# Tuning an antibody Fv against a Kutzneria subtilisin inhibitor

A helix-borne phenylalanine, with charged residues nearby, marks this site on the subtilisin inhibitor from Kutzneria. The sequence used may be just one domain of the protein.

Target: MVGRPAGAVQLAVGQSFTEYVQLTAVTGTGDREQKRARSLWCDPVGGDHPHGEAACRDIAFANGDFARLPGDSRKGVCGAGSELYDPVTVSATGVWERVTVDYQQTFENQCKLRVRTGLVFDL

Starting Fv: VH: QVQLQQPGAELVKPGASVKLSCKASGYTSAFQPMNWVKQRPGQGLEWIGNILFFGGFTNYNERFKSKATLTVDTSSSTAYMQLSSLTSDDSAVYYCARIGKPYYPMAYWGQGTLVTVSA VL: EIVMTQAAPSVPVTPGESVSISCRSSKSLDDDDGNNYLYWFLQRPGQSPQLLIYRTSNRASGVPDRFSGSGSGTAFTLRISRVEAEDVGVYYCLQNVGTQSTFGAGTKLELK

All structures and binding outcomes here came from computation, with nothing measured. Numbering is sequential along each chain. Binder residues carry VH or VL, and all others belong to the target.

The starting Fv served as the first working design. Its CDR-H2 covered the helix bearing target F61, VH F31 lay among C42, A60 and W96, and CDR-L1 reached R68 and R116.

## Trial 1: VL N36K + T99F

VL N36 in CDR-L1 grazed R68, and VL T99 in CDR-L3 rested against P70. The variant was predicted to bind worse and could not be placed reliably. Lysine may have repelled R68, or phenylalanine crowded P70.

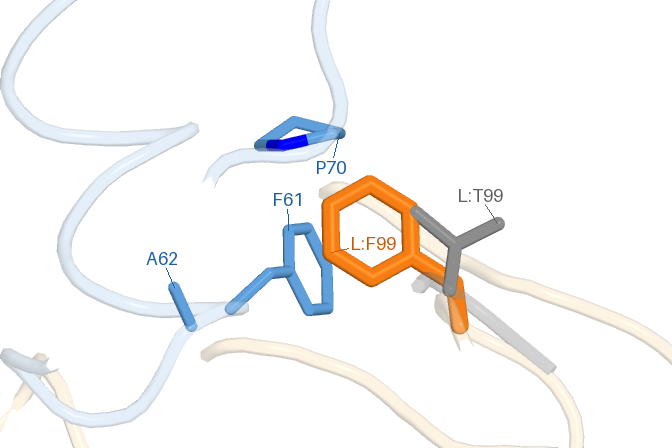
VL T99F near target F61, A62 and P70, with the old side chain gray, the new one orange and target residues blue. Each close-up shows one of several predicted models, with close polar atoms joined by dashes; the text follows the consensus of the predictions, so the two can differ.

## Trial 2: VH S29R + Y104H

VH S29 in CDR-H1 hydrogen-bonded to E97, while VH Y104 in CDR-H3 had no lasting contact. The modelled interaction got weaker, and the pose was uncertain. Arginine could complement E97 in charge but may have been too long.

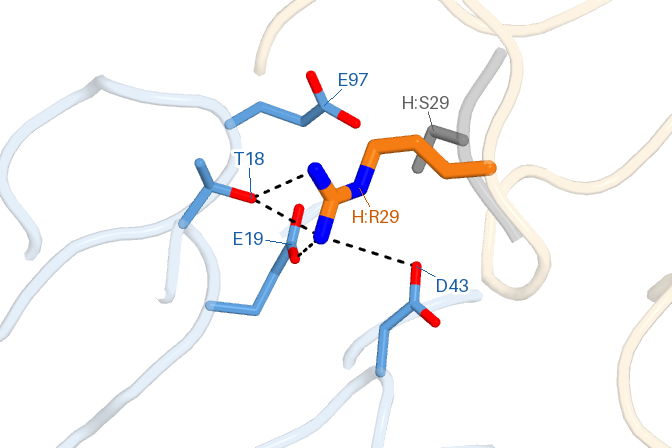
VH S29R near target T18, E19, D43 and E97.

## Trial 3: VL D32G + N35V + Y37D

In CDR-L1, VL D32 formed a salt bridge with R116, VL N35 made a backbone hydrogen bond to R68, and VL Y37 lay against R68 and hydrogen-bonded to D65. This was expected to be a much weaker binder. No dependable pose emerged, but losing a salt bridge and putting an acid near D65 were both plausible costs.

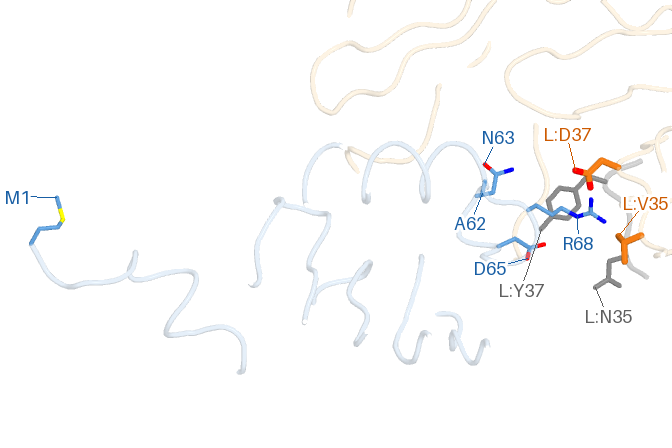
VL Y37D and N35V near target N63, D65 and R68.

## Trial 4: VH F31Y + F54Y + Y103S

VH F31 contacted E19, C42, D43, A60 and W96. VH F54 in CDR-H2 covered V45, E53, C56 and R57, and VH Y103 in CDR-H3 touched V99. Predicted binding worsened, with no trustworthy placement. Burying a new hydroxyl or losing the CDR-H3 ring could have been responsible.

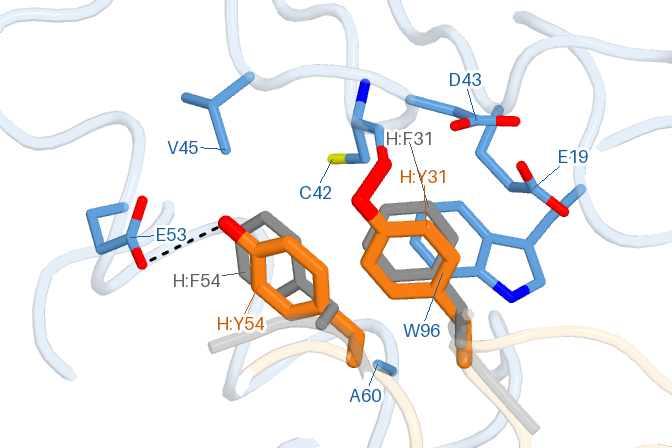
VH F31Y and F54Y among target C42, V45, E53, A60 and W96.

## Trial 5: VH T28I + VL Y37F

VH T28 in CDR-H1 made no persistent contact, while VL Y37 met D65 and R68. The modelled interaction got much stronger, and this became the working design.

The pose shifted. VL F37 lost the D65 hydrogen bond and settled against A67 and R68, while VH I28 stayed out of contact. VH F31 traded E19 and W96 for V45 and C56, VH P33 gained A60, and VH S29 released E97. Better nonpolar packing may have helped, though neither change was tested alone.

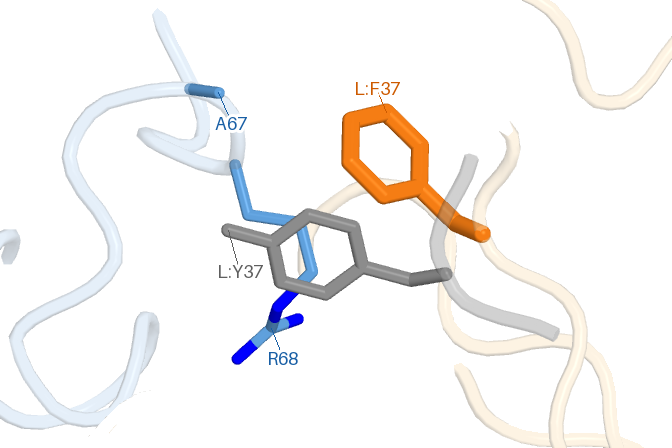
VL Y37F beside target A67 and R68, with the old binder laid onto the new pose.

## Trial 6: VH I99L + P102K

In CDR-H3, VH I99 touched N63, and VH P102 nestled against G64, W96 and V99. The variant was predicted to bind worse. VH L99 kept N63, but VH K102 only skimmed the surface, and VH F31 returned to its earlier contacts. A flexible lysine probably fitted less snugly than proline's compact ring.

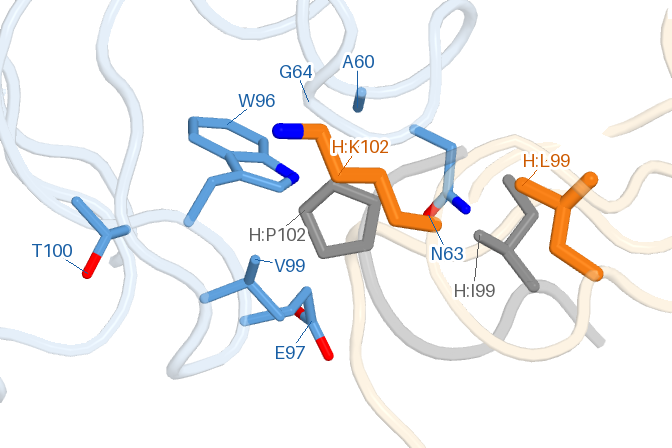
VH P102K and I99L near target N63, G64, W96 and V99.

## Trial 7: VH F31L + T58S + VL D33G

VH F31 contacted C42, D43, V45, C56 and A60, and VH T58 in CDR-H2 brushed F61. VL D33 in CDR-L1 hydrogen-bonded to Q105 and paired with R116. The result was expected to be a stronger binder and was carried forward.

VH L31 reached E19 and W96 in place of V45 and C56, VH S58 still brushed F61, and VL G33 lost contact. VH S29 regained E97 and VH F54 gained C56 and R57, perhaps outweighing the lost salt bridge and reduced VH P102 packing.

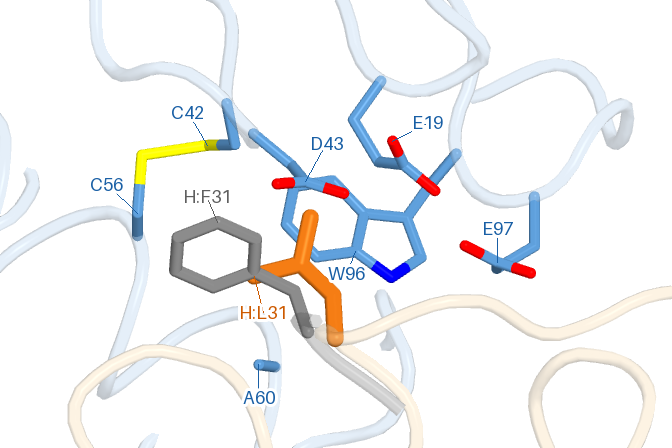
VH F31L among target E19, C42, D43, A60 and W96.

## Trial 8: VH Y27I + N50H

VH Y27 in CDR-H1 lightly touched T18, E97 and R98, and VH N50 in CDR-H2 sat against F61. The modelled interaction weakened. VH I27 lost contact and VH H50 kept F61, but VH N59 left F61 and VH P33 left A60. The bulkier histidine may have displaced its neighbours.

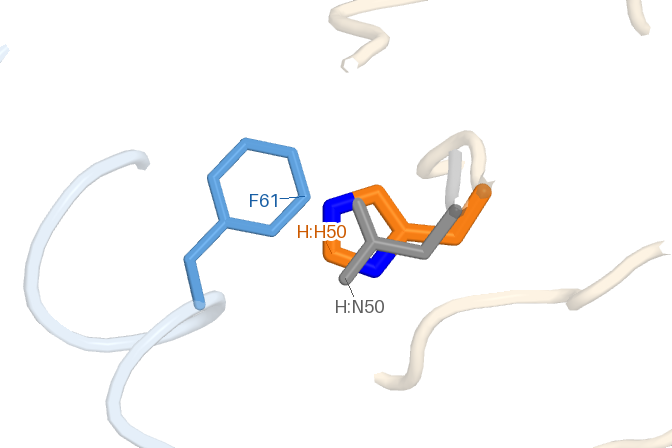
VH N50H beside target F61.

## Trial 9: VH L31F + F57Y + VL Y39G

VH L31 occupied the patch around C42 and W96. VH F57 in CDR-H2 lay over E53, R57 and F61, and VL Y39 in CDR-L1 grazed R68. Predicted to bind better, this variant became the working design.

VH F31 kept leucine's partners, VL G39 made no lasting contact, and VL N96 now bonded to R68 through backbone. VH Y57 preserved the ring's packing and added a hydrogen bond to E53, a plausible but unisolated source of the gain.

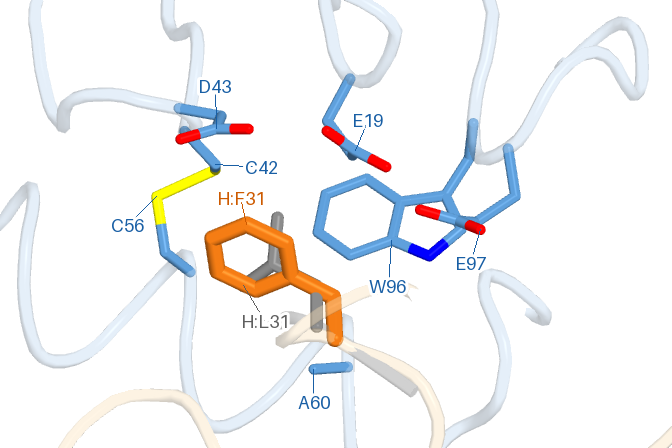
VH L31F among target E19, C42, D43, A60 and W96.

## Trial 10: VH S29W + F54I + Y103L

VH S29 bonded to E97, VH F54 covered V45, E53, C56 and R57, and VH Y103 now lay against G64 and D65. Predicted binding was far worse, and the pose was unresolved. Tryptophan may have overfilled the serine's space, while the aliphatic replacements lacked the rings' broad faces.

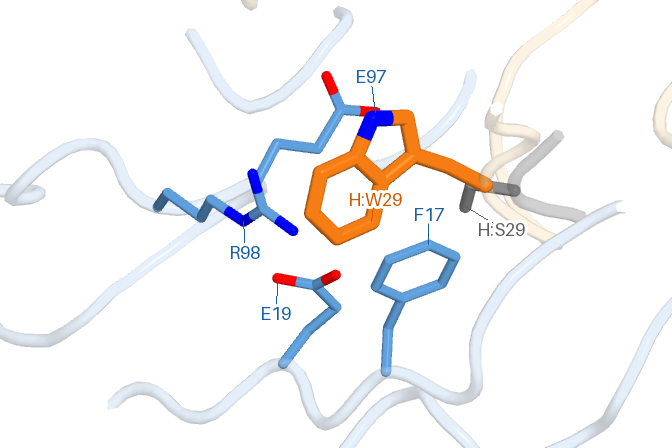
VH S29W near target F17, E19, E97 and R98.

## Trial 11: VH I99N + VL F37Y + N96D

VH I99 touched N63, and VL F37 met A67 and R68. VL N96 in CDR-L3 lay against R68, with a backbone hydrogen bond to it. The modelled interaction was essentially unchanged, so the working design stayed.

VL D96 added a salt bridge to R68, and VL Y37 met D65 and R68. However, VH N99 only grazed N63, CDR-H3 lost hydrogen bonds to N63 and E97, and VL D31 came near the like-charged D65. Gains and losses may have cancelled.

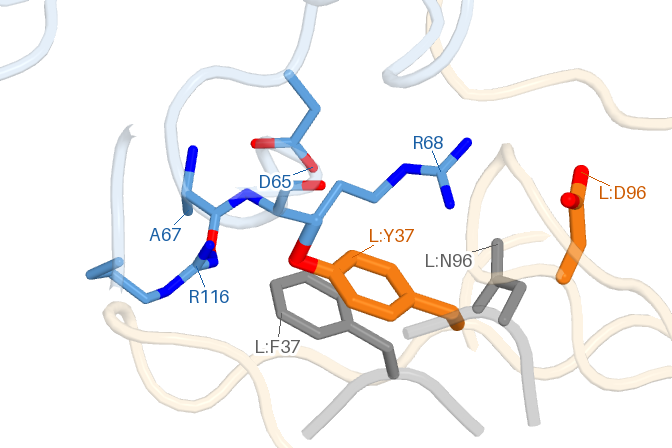
VL F37Y and N96D near target D65, A67, R68 and R116.

## Trial 12: VL N96H + V97L

VL N96 held R68, while neighbouring VL V97 had no regular partner. This was expected to be a weaker binder. VL H96 kept the R68 contacts and VL L97 gained none, but VH K101 lost E97 and V99. The local contacts did not explain that distant loss.

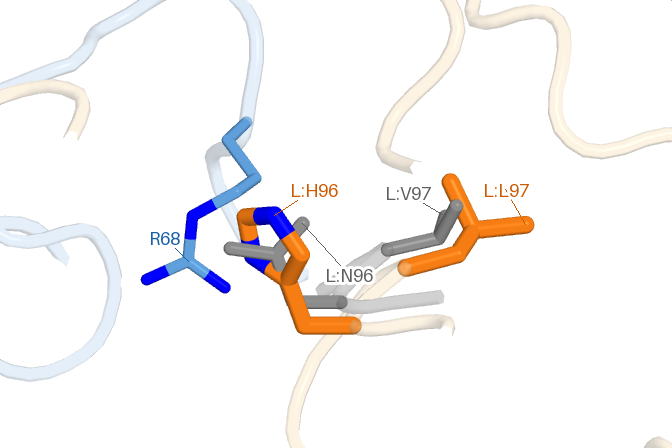
VL N96H and V97L near target R68.

## Trial 13: VH Y57H + Y103E + VL D32G

VH Y57 bonded to E53, VH Y103 covered G64 and D65, and VL D32 formed salt bridges with K112 and R116. The modelled interaction got much weaker.

VH H57 retained tyrosine's contacts, but VH E103 merely brushed N63 and VL G32 lost the salt bridges. Removing charge pairing and introducing an acid near D65 were the likelier causes.

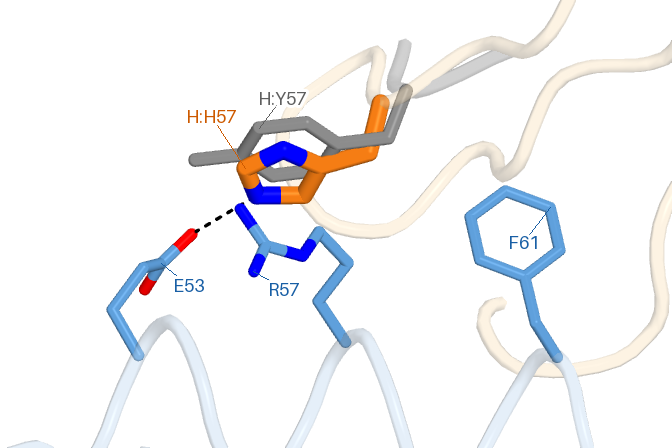
VH Y57H beside target E53, R57 and F61.

## Trial 14: VH L52P + I99T

VH L52 in CDR-H2 fitted against R57, A60 and F61, and VH I99 touched N63. The variant was predicted to bind far worse and had no reliable pose. Proline may have distorted CDR-H2 while covering less of the helix.

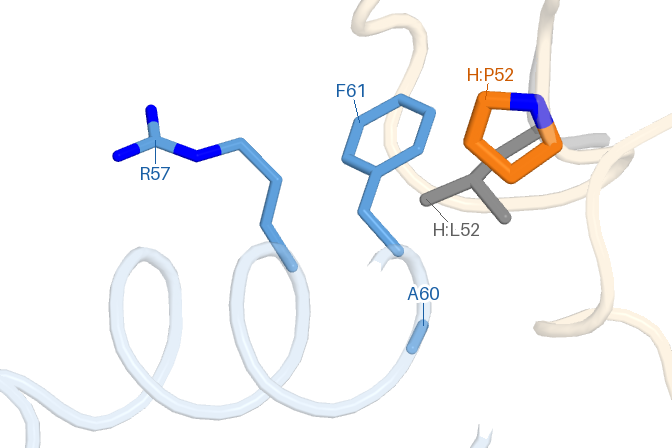
VH L52P near target R57, A60 and F61, with the variant laid onto the earlier design's pose.

## Trial 15: VH L52M + VL D32E

VH L52 sat on the helix, and VL D32 paired with K112 and R116. A much weaker binder was predicted. VH M52 kept leucine's partners, but VL E32 paired only with R116, and CDR-H1 lost E19, W96 and E97. Both changes preserved chemical character, suggesting that shape or reach mattered.

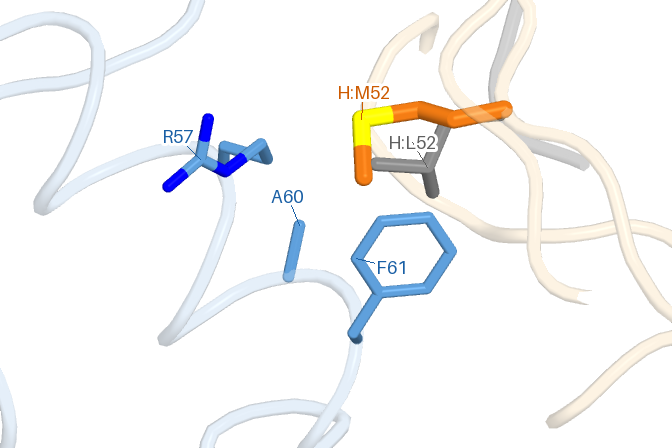
VH L52M against target R57, A60 and F61.

## Trial 16: VH I51R + L52I

VH I51 in CDR-H2 had no sustained contact, while VH L52 met R57, A60 and F61. The modelled interaction weakened sharply, leaving the placement uncertain. Arginine may have disturbed the loop's support, or isoleucine's earlier branch may have fitted poorly.

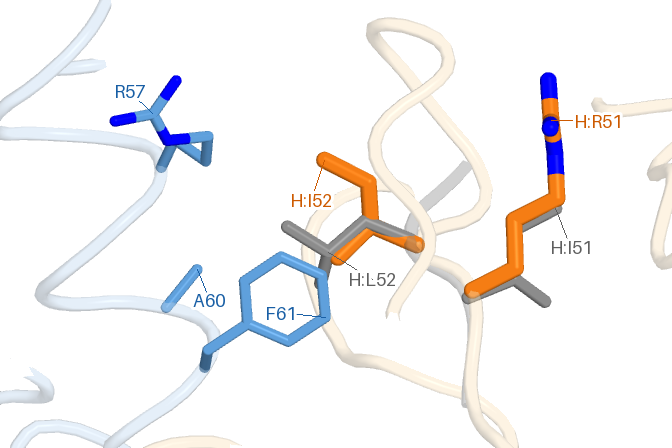
VH L52I and I51R near target R57, A60 and F61, with the variant laid onto the earlier design's pose.

## Trial 17: VH F31Y + S58R

VH F31 lay among E19, C42, D43, A60 and W96, and VH S58 skimmed F61. Predicted binding was about the same, and neither change was kept. VH Y31 retained those contacts and hydrogen-bonded to the D43 backbone, while VH R58 stayed peripheral. The new bond may only have repaid the cost of desolvating the hydroxyl.

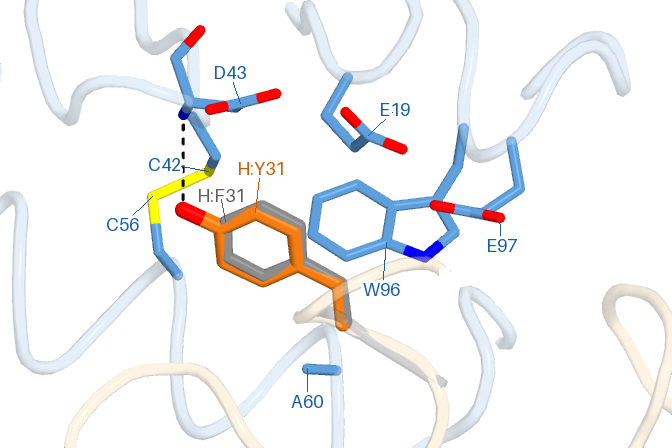
VH F31Y among target E19, C42, D43, A60 and W96.

## The best design and what the target wants

The best design came from trial 9, carrying VH T28I + F57Y + T58S and VL D33G + Y37F + Y39G. It was predicted to bind far better than the start, with a confidently modelled interface.

Final Fv: VH: QVQLQQPGAELVKPGASVKLSCKASGYISAFQPMNWVKQRPGQGLEWIGNILFFGGYSNYNERFKSKATLTVDTSSSTAYMQLSSLTSDDSAVYYCARIGKPYYPMAYWGQGTLVTVSA VL: EIVMTQAAPSVPVTPGESVSISCRSSKSLDDDGGNNFLGWFLQRPGQSPQLLIYRTSNRASGVPDRFSGSGSGTAFTLRISRVEAEDVGVYYCLQNVGTQSTFGAGTKLELK

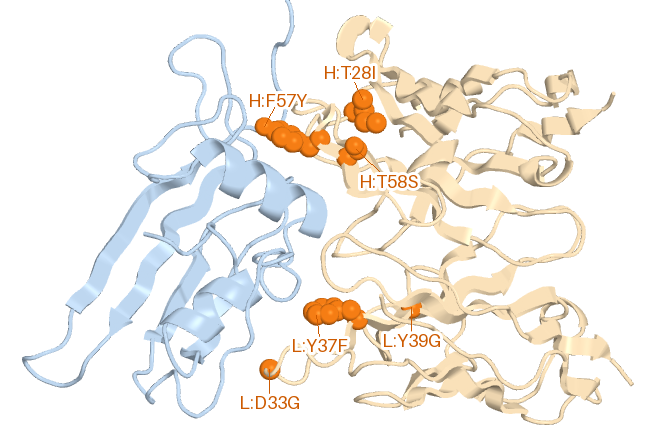
The whole final complex, with the target pale blue, the binder pale orange and side chains that differ from the start as orange spheres.

Because changes came in groups, these position-level preferences are inferences. The predictions favor hydrophobic cover for the E53 to F61 helix: leucine at VH 52, phenylalanine at VH 54, and a ring at VH 57 that can hydrogen-bond to E53. The patch around C42 and W96 accommodated phenylalanine, leucine or tyrosine at VH 31.

Around that core, they favor a small serine at VH 29 for E97, tyrosine at VH 103 over G64 and D65, an aromatic ring at VL 37 against R68, and aspartate at VL 32 for K112 and R116.

They disfavor bulk at VH 29, new acids near D65, and even conservative replacements of VH L52 or VL D32. An added hydrogen bond or salt bridge did not by itself guarantee better predicted binding.